# Designing an antibody Fv against an Imm6 family immunity protein

The target is an Imm6 family immunity protein from Bacillus haynesii.

Target sequence: MDNIFLDNLKDEVKVGFVLTVAERVFSVISKDDERYPEGREALNKSWLWVESYAVTGDDLYELIDDNADFTGISEFAEEEEDLNIARLWSLLVDAVAYTSWEAYKKRKSKIFTTSVRGY

Starting Fv, with heavy (HC) and light (LC) chains each numbered sequentially: VH: QVQLVQSGGGVVQPRRSLRLSCAASGFNIMIYDMHWVRQAPGKGLEWVAVIQGFEGNKYYADSVKGRFTVSRDNSKNTLYLQMNSLRAEDTSVYYCARPKLRGLETGVPPTVLKTWGQGTLVTVSS VL: QPVLTQPPSASGSPGQRVTISCSGSSSNIGSNNVNWYQQLPGTAPKLLIYSNNKRPSGVPDRFSGSKSGTSASLAISGLQSEDEAVYYCAAGDSSFPPSVVFGGGTKLTVL

In silico complex, binder last:
Amino acid sequence: MDNIFLDNLKDEVKVGFVLTVAERVFSVISKDDERYPEGREALNKSWLWVESYAVTGDDLYELIDDNADFTGISEFAEEEEDLNIARLWSLLVDAVAYTSWEAYKKRKSKIFTTSVRGY
Amino acid sequence: QVQLVQSGGGVVQPRRSLRLSCAASGFNIMIYDMHWVRQAPGKGLEWVAVIQGFEGNKYYADSVKGRFTVSRDNSKNTLYLQMNSLRAEDTSVYYCARPKLRGLETGVPPTVLKTWGQGTLVTVSS
Amino acid sequence: QPVLTQPPSASGSPGQRVTISCSGSSSNIGSNNVNWYQQLPGTAPKLLIYSNNKRPSGVPDRFSGSKSGTSASLAISGLQSEDEAVYYCAAGDSSFPPSVVFGGGTKLTVL
Repeated sequence: MDNIFLDNLKDEVKVGFVLTVAERVFSVISKDDERYPEGREALNKSWLWVESYAVTGDDLYELIDDNADFTGISEFAEEEEDLNIARLWSLLVDAVAYTSWEAYKKRKSKIFTTSVRGY
Repeated sequence: QVQLVQSGGGVVQPRRSLRLSCAASGFNIMIYDMHWVRQAPGKGLEWVAVIQGFEGNKYYADSVKGRFTVSRDNSKNTLYLQMNSLRAEDTSVYYCARPKLRGLETGVPPTVLKTWGQGTLVTVSS
Repeated sequence: QPVLTQPPSASGSPGQRVTISCSGSSSNIGSNNVNWYQQLPGTAPKLLIYSNNKRPSGVPDRFSGSKSGTSASLAISGLQSEDEAVYYCAAGDSSFPPSVVFGGGTKLTVL
């Protein structure tokens, strides 16, 4: 019965629920953790998409996984030895990746809709 | 810990079917491209198939196209390879593997396979 | 299926440097990054080198990679007995972008 209510909501509201859960998960990560600023930035940029679409899907993807290197918040999950902390980073990755995908779909839908209207 | 745990192999007769499973942990299988790679006894690695993250587009090597189907069950976080019309030359160890995350707008599929399952032997024998 | 060309074998003594070549075409190595995998006997392949010359965490710096044109090379310096394995090069292929093309593998023997 898990996600029935989410299936009926606008994409931005669904992302907002996901990010709210991600914020609770991220609150467990210490602000003194060297990795905290990157996780905080990824969530902040994800909220910018929800609020104003001010970031792109690719902007969010680059915070998860650097195009040129194995860097970004996905590596925090993979390198972490404490299984509970690794799961927290993995859930953050999922939330930001979902936001990135919804951002991509929204932009693709706008392009198609504009093209159809032009005819 | 990112991990892929495989199951479902065995000995089967030619023209029969078998389904391989690859259970993922430490990441969401929906967001990554997921690959199958096989290795015949004493031979090299051969790419078999991929299912892309999110939209789930599927691509196959010519040697298996029309006979094999890659799929996933996101609720079980599990990747599958359905192998139909099996032939002796399909005898191999089958690996599942995960690359880095794909950039959705730039469109270049990542082919660096960082995480591998332990492998599952399939023997097709009369 | 296309195969990148590798020598079937290579050898060296402990402490020596060994190189393993990998040759392809413009559609694979010429247009795509090269990755290298190490396969110890009875195990799954392990990523050794990515993006032509980069090492994942945990891979010693005595492993190095390079690419020039349609060819790539893996170098192993300070050779050790545990380096005895099969080494595969791999790349994407721009004629079929979702696919991976592997080399035939090079069996490295430490003498």

None of these binders has been made or tested, so all structures and binding effects are computed predictions.

## The HC loops and the target helices

Round 1. If we make HC F54N and HC R102K, do we lose affinity?

Prediction: Yes, affinity falls sharply, and the starting design remains the template, the best design so far. HC Phe54 lies against target Ala97 and Trp101, while HC Arg102 only grazes target Tyr61. The variant cannot be placed reliably. Losing the aromatic ring is a plausible cause, but the two effects cannot be separated.

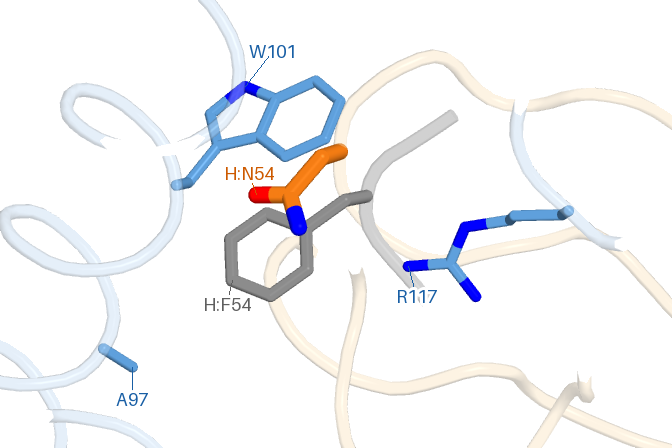
HC F54N near target Ala97 and Trp101, with the old side chain gray, the new one orange and target residues blue. Only one of the repeated predictions is pictured each time, with dashes for its possible hydrogen bonds; a bond that most other predictions lack is treated as absent in the text.

Round 2. What are HC L101G and HC R102K likely to do to binding?

Prediction: Likely diminish it greatly, so the template stays. HC Leu101 rests on target Tyr61 and Ile64, and its backbone hydrogen-bonds to Tyr61 and Asp65. Glycine removes that side chain and may loosen the loop. Again no dependable binding geometry emerges, and HC R102K could contribute to both losses.

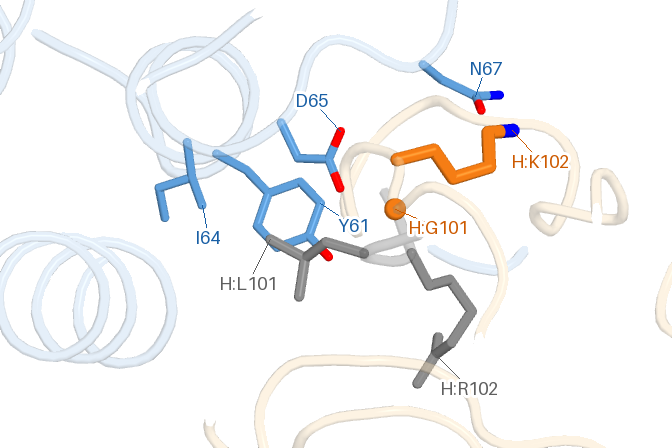
HC L101G and R102K beside target Tyr61, Ile64 and Asp65.

Round 3. Is the variant with HC L104F and HC V112L worse at binding than the template?

Prediction: No, it is better, and both substitutions carry forward. The partners are unchanged: target Trp101 and Tyr104 for HC 104, and target Phe70 for HC 112. Larger hydrophobic side chains probably cover these rings more fully, though neither earns individual credit.

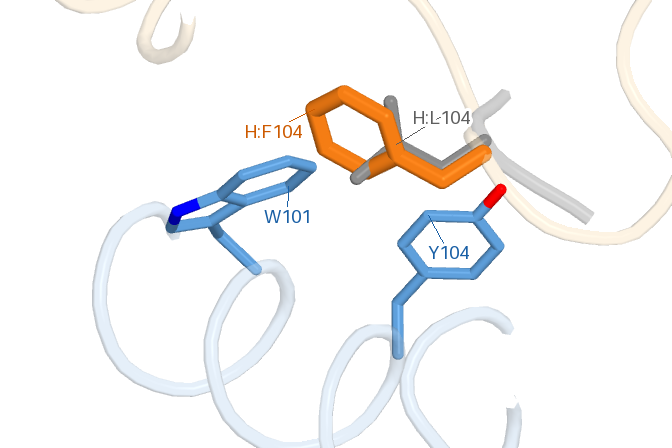
HC L104F beside target Trp101 and Tyr104.

Round 4. If we make HC G26P, do we lose affinity?

Prediction: No, we gain it, and HC Pro26 joins the template. Glycine at this CDR-H1 position offers a backbone hydrogen bond to target Ser90. Proline instead sits against target Leu83, Ala86 and Arg87, suggesting that added packing on this helix outweighs the lost bond.

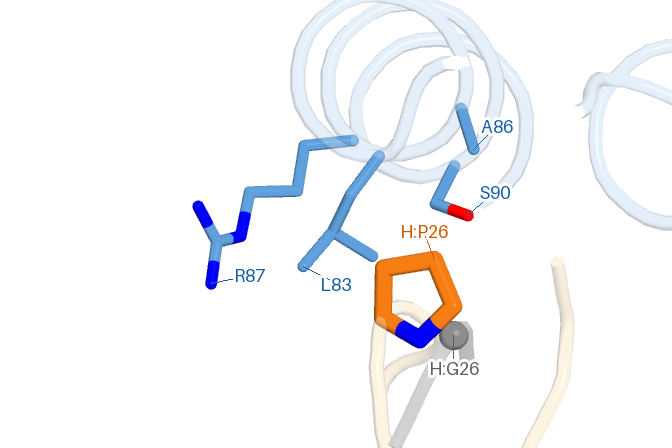
HC G26P near target Leu83, Ala86, Arg87 and Ser90.

## CDR-H3 and the target from Tyr61 to Phe70

Round 5. What are HC M30L and HC L101F likely to do to binding?

Prediction: Likely diminish it, and neither is kept. HC 30 has no stable target contact in either form. HC Phe101 leaves leucine's site on target Tyr61 and Ile64, loses both backbone hydrogen bonds, and lies against Asp65, Asn67 and Phe70. The binder shifts, gaining a salt bridge from HC Asp33 to target Arg117 but parting HC Phe54 from target Ala97. The ring may fit leucine's site poorly.

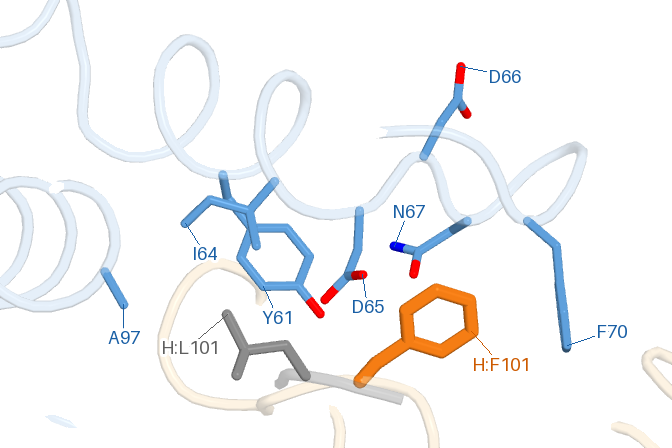
HC L101F among target Tyr61, Ile64, Asp65, Asn67 and Phe70.

Round 6. Is the variant with HC K100E and HC L101Y worse at binding than the template?

Prediction: Yes, far worse, so the template stands. HC Lys100 forms a salt bridge with target Asp65 and hydrogen-bonds to the backbone of Asp66 and Asp69. Glutamate touches only target Asn67 and is probably repelled by this acidic loop. HC Tyr101 reaches target Tyr61, Ile64 and Ala97 but lacks leucine's backbone bonds, another possible cost.

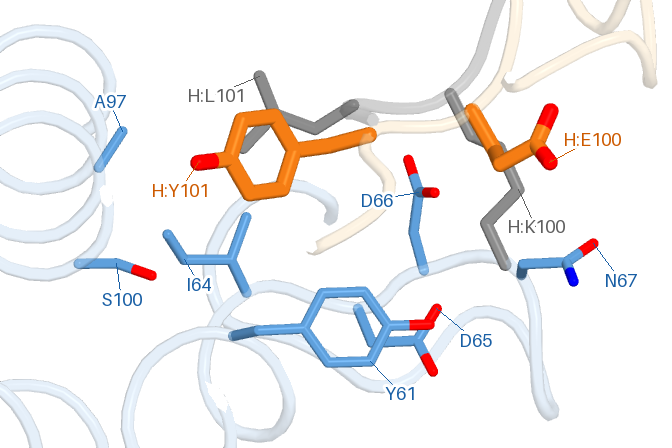
HC L101Y and K100E near target Tyr61, Ile64, Asp65 and Asn67.

Round 7. If we make HC L101R and LC Y50F, do we lose affinity?

Prediction: Yes, affinity falls steeply, and both are dropped. HC Arg101 touches target Tyr61 and Asn67 but gives up Ile64 and both backbone bonds. Framework position LC 50 still meets target Phe70, while HC Lys100 loses its bond to target Asp69. A charge in leucine's hydrophobic site seems the likelier problem.

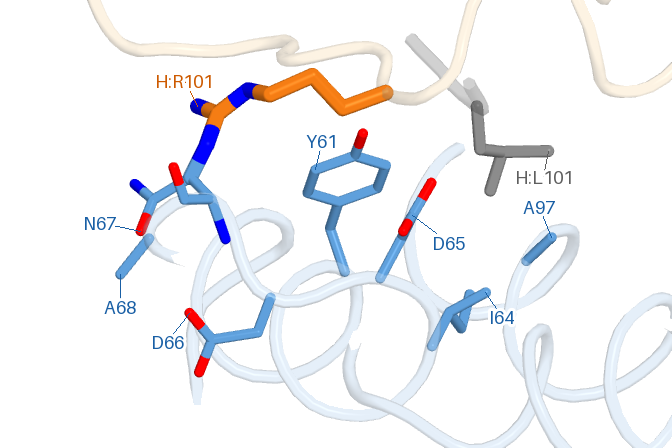
HC L101R near target Tyr61, Ile64 and Asn67.

## Aromatic and charged contacts across the HC

Round 8. What is HC F54I likely to do to binding?

Prediction: Likely diminish it greatly, so the template keeps HC Phe54. This CDR-H2 ring spans target Ala97, Tyr98 and Trp101, whereas isoleucine reaches only Trp101. Here one substitution accounts for the loss. Hydrophobicity alone appears insufficient without the reach of a flat ring.

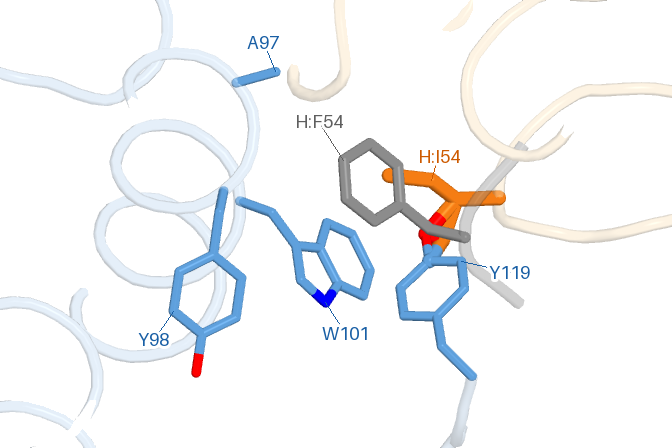
HC F54I beside target Ala97, Tyr98 and Trp101.

Round 9. Is the variant with HC F27R and HC R98K worse at binding than the template?

Prediction: Yes, much worse, and it is set aside. HC Phe27 merely brushes target Ser90, while arginine hydrogen-bonds to it and contacts Glu78 and Val93. HC Lys98 preserves the salt bridge to target Glu78. Elsewhere, HC Leu101 loses its packing on target Asp65, and LC Lys54 its bond to target Ala68. These mixed changes do not readily explain so large a drop.

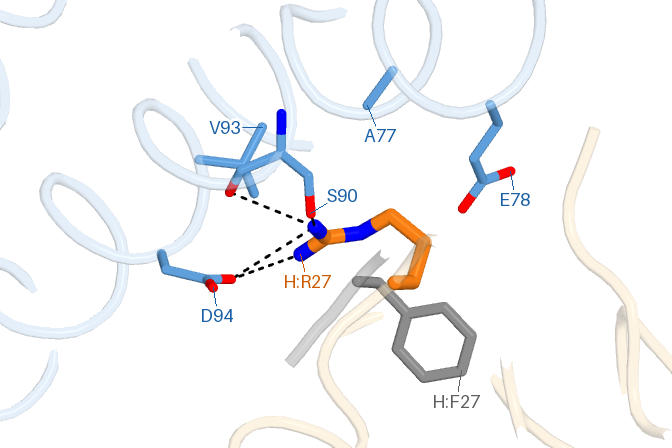
HC F27R near target Glu78, Ser90 and Val93.

Round 10. If we make HC E55M and HC K100M, do we lose affinity?

Prediction: Yes, affinity falls by a wide margin, leaving the template unchanged. HC 55 touches target Trp101 either way. HC Met100 lies along target Asp65, Asn67 and Phe70 but lacks lysine's salt bridge and hydrogen bonds. Together with round 6, this suggests that the positive charge matters, although neither round isolates it.

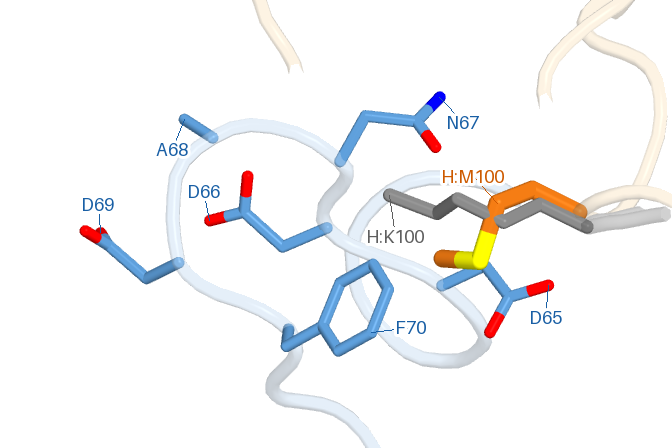
HC K100M beside the target loop from Asp65 to Phe70.

Round 11. What are HC Y32Q and HC E105R likely to do to binding?

Prediction: Likely diminish it severely, and neither carries forward. HC Gln32 loses tyrosine's light contact with target Ser74 and Val93. HC Arg105 trades a salt bridge with target Arg107 for one with Glu62 and loses the backbone bond to Asp58. HC Lys100 also releases target Asp69. The new bridge apparently cannot compensate.

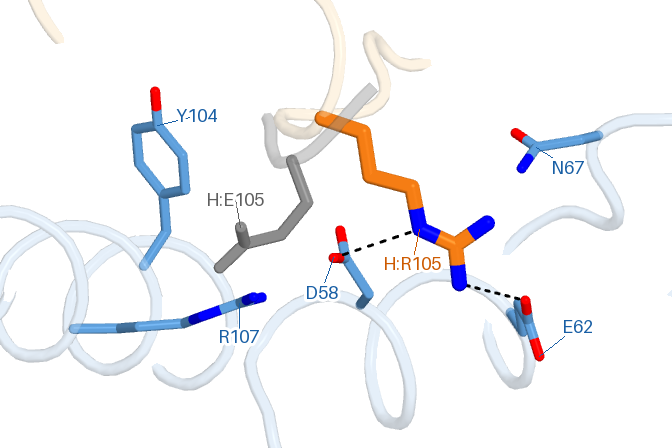
HC E105R among target Asp58, Glu62 and Arg107.

Round 12. Is the variant with HC I31P and HC F104W worse at binding than the template?

Prediction: Yes, it is worse, and the template stays. HC Pro31 keeps isoleucine's contact with target Ala97 but loses Asp94. HC Trp104 still meets target Trp101 and Tyr104, and HC Lys100 loses its bond to target Asp69. Proline's rigidity or tryptophan's bulk could be responsible.

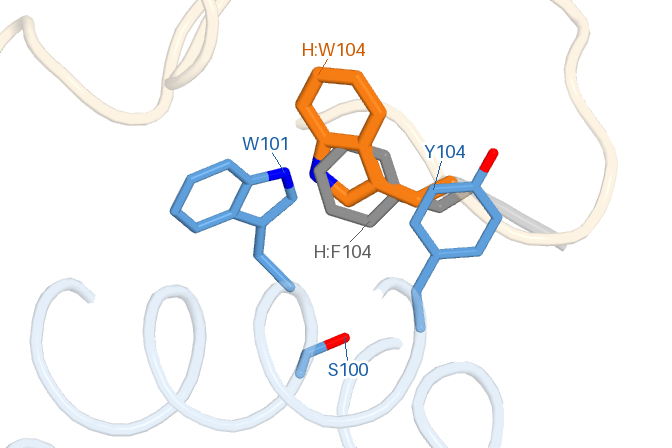
HC F104W beside target Ser100, Trp101 and Tyr104.

## The LC at target Phe70, and the HC loops

Round 13. If we make HC P26V and LC Y50G, do we lose affinity?

Prediction: No, we gain it, and both enter the template. HC Val26 gives up target Leu83 and Arg87 but keeps Ala86 and restores the backbone bond to Ser90, plausibly because valine has the amide hydrogen that proline lacks. LC Gly50 hardly reaches target Phe70, but LC Lys54 now leans on that ring, losing its bond to target Ala68. LC Ser51 gains a bond to the backbone of target Asn67. Removing tyrosine may make room for these neighbors, though either substitution could drive the gain.

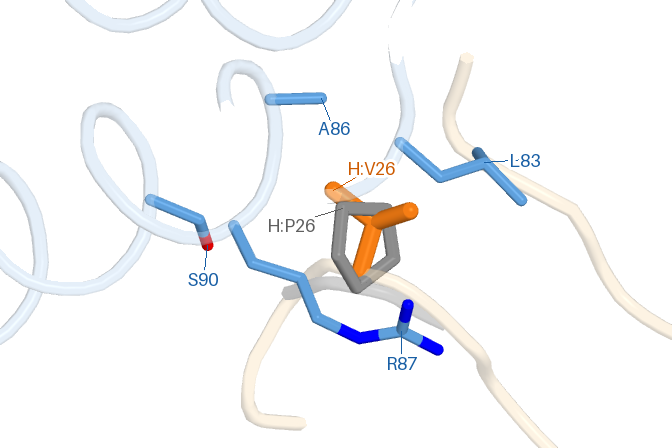
HC P26V near target Leu83, Ala86, Arg87 and Ser90.

Round 14. What are HC L101Q and LC P56Q likely to do to binding?

Prediction: Likely diminish it, so neither is retained. HC Gln101 keeps both backbone bonds and still touches target Tyr61 and Ile64, but brings a polar amide to a hydrophobic surface. In CDR-L2, LC Gln56 loses most of proline's contact with target Phe70, and HC Lys114 also leaves that ring. Either site may contribute.

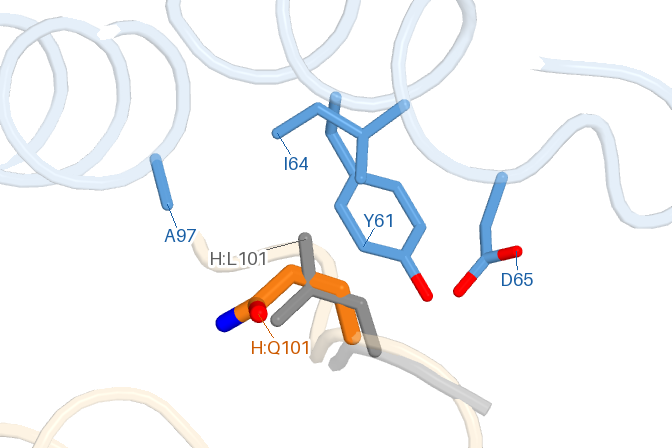
HC L101Q beside target Tyr61, Ile64 and Asp65.

Round 15. Is the variant with HC R102T and LC G50Y worse at binding than the template?

Prediction: Yes, it is worse, and the template holds. HC Thr102 makes a backbone bond to target Tyr61, which arginine only skims, and LC Tyr50 again covers target Phe70. HC contacts also appear at target Arg117 and Tyr119. However, HC Ile31, Lys100 and Leu101 lose target Asp94, Asp69 and Ile64, respectively, which may outweigh those additions.

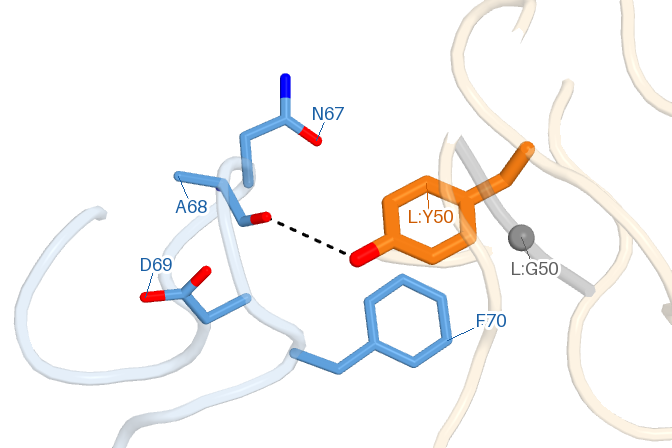
LC G50Y beside target Asn67, Ala68, Asp69 and Phe70.

Round 16. If we make HC F54Y and HC L101A, do we lose affinity?

Prediction: Yes, affinity falls, and neither is adopted. HC Tyr54 keeps target Trp101 but exchanges packing on Ala97 and Tyr98 for a hydrogen bond to the Tyr98 backbone. HC Ala101 retains both backbone bonds yet no longer reaches target Ile64, and LC Ser51 loses its bond to target Asn67. Reduced packing at both substituted sites is a reasonable explanation.

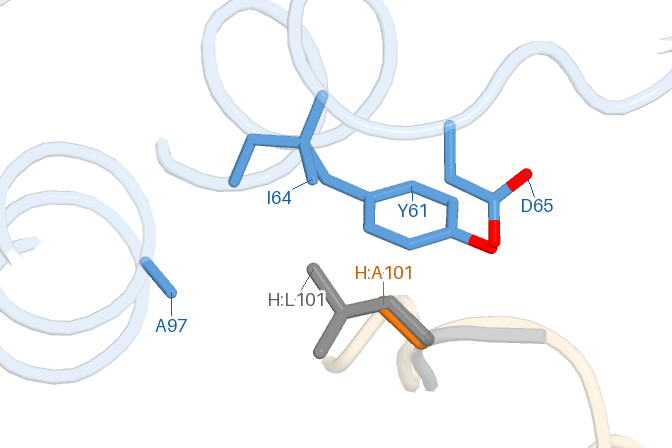
HC L101A near target Tyr61, Ile64 and Asp65.

## The whole interface

The best design comes from round 13 and is predicted to bind far better than the start. It carries HC G26V, L104F and V112L, with LC Y50G.

Final sequence: VH: QVQLVQSGGGVVQPRRSLRLSCAASVFNIMIYDMHWVRQAPGKGLEWVAVIQGFEGNKYYADSVKGRFTVSRDNSKNTLYLQMNSLRAEDTSVYYCARPKLRGFETGVPPTLLKTWGQGTLVTVSS VL: QPVLTQPPSASGSPGQRVTISCSGSSSNIGSNNVNWYQQLPGTAPKLLIGSNNKRPSGVPDRFSGSKSGTSASLAISGLQSEDEAVYYCAAGDSSFPPSVVFGGGTKLTVL

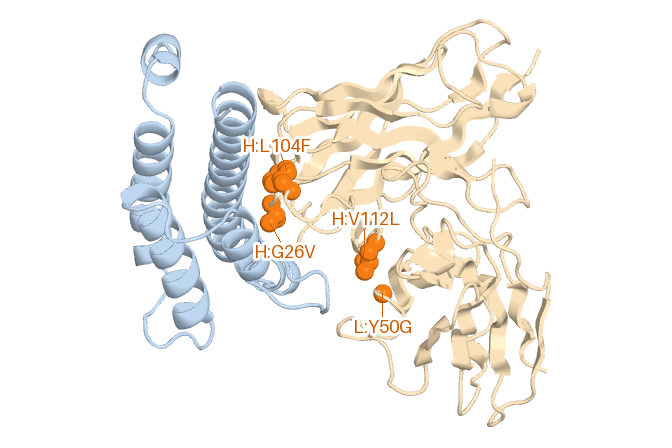
The final complex, with the target pale blue, the binder pale orange and side chains that differ from the start as orange spheres.

The predictions favor closely fitted hydrophobic side chains on the target helices: HC Phe54 across target Ala97, Tyr98 and Trp101, HC Phe104 on target Trp101 and Tyr104, and HC Leu101 on target Tyr61 and Ile64. At HC 26, they favor a compact nonpolar residue that reaches target Ala86.

They also favor complementary charges: HC Lys100 at the acidic loop around target Asp65, HC Arg98 at target Glu78, HC Lys114 at target Glu75 and Glu78, and HC Glu105 at target Arg107. In the best model, HC Leu112 and LC Leu47, Lys54 and Pro56 surround target Phe70, with glycine at LC 50 apparently leaving them room.

The clearest thing to avoid is isoleucine in place of the ring at HC 54. With less certainty, because the substitutions come in pairs, the predictions also disfavor removing the positive charge at HC 100, reversing the charge at HC 105, and replacing HC Leu101 with a tiny, aromatic, polar or charged residue.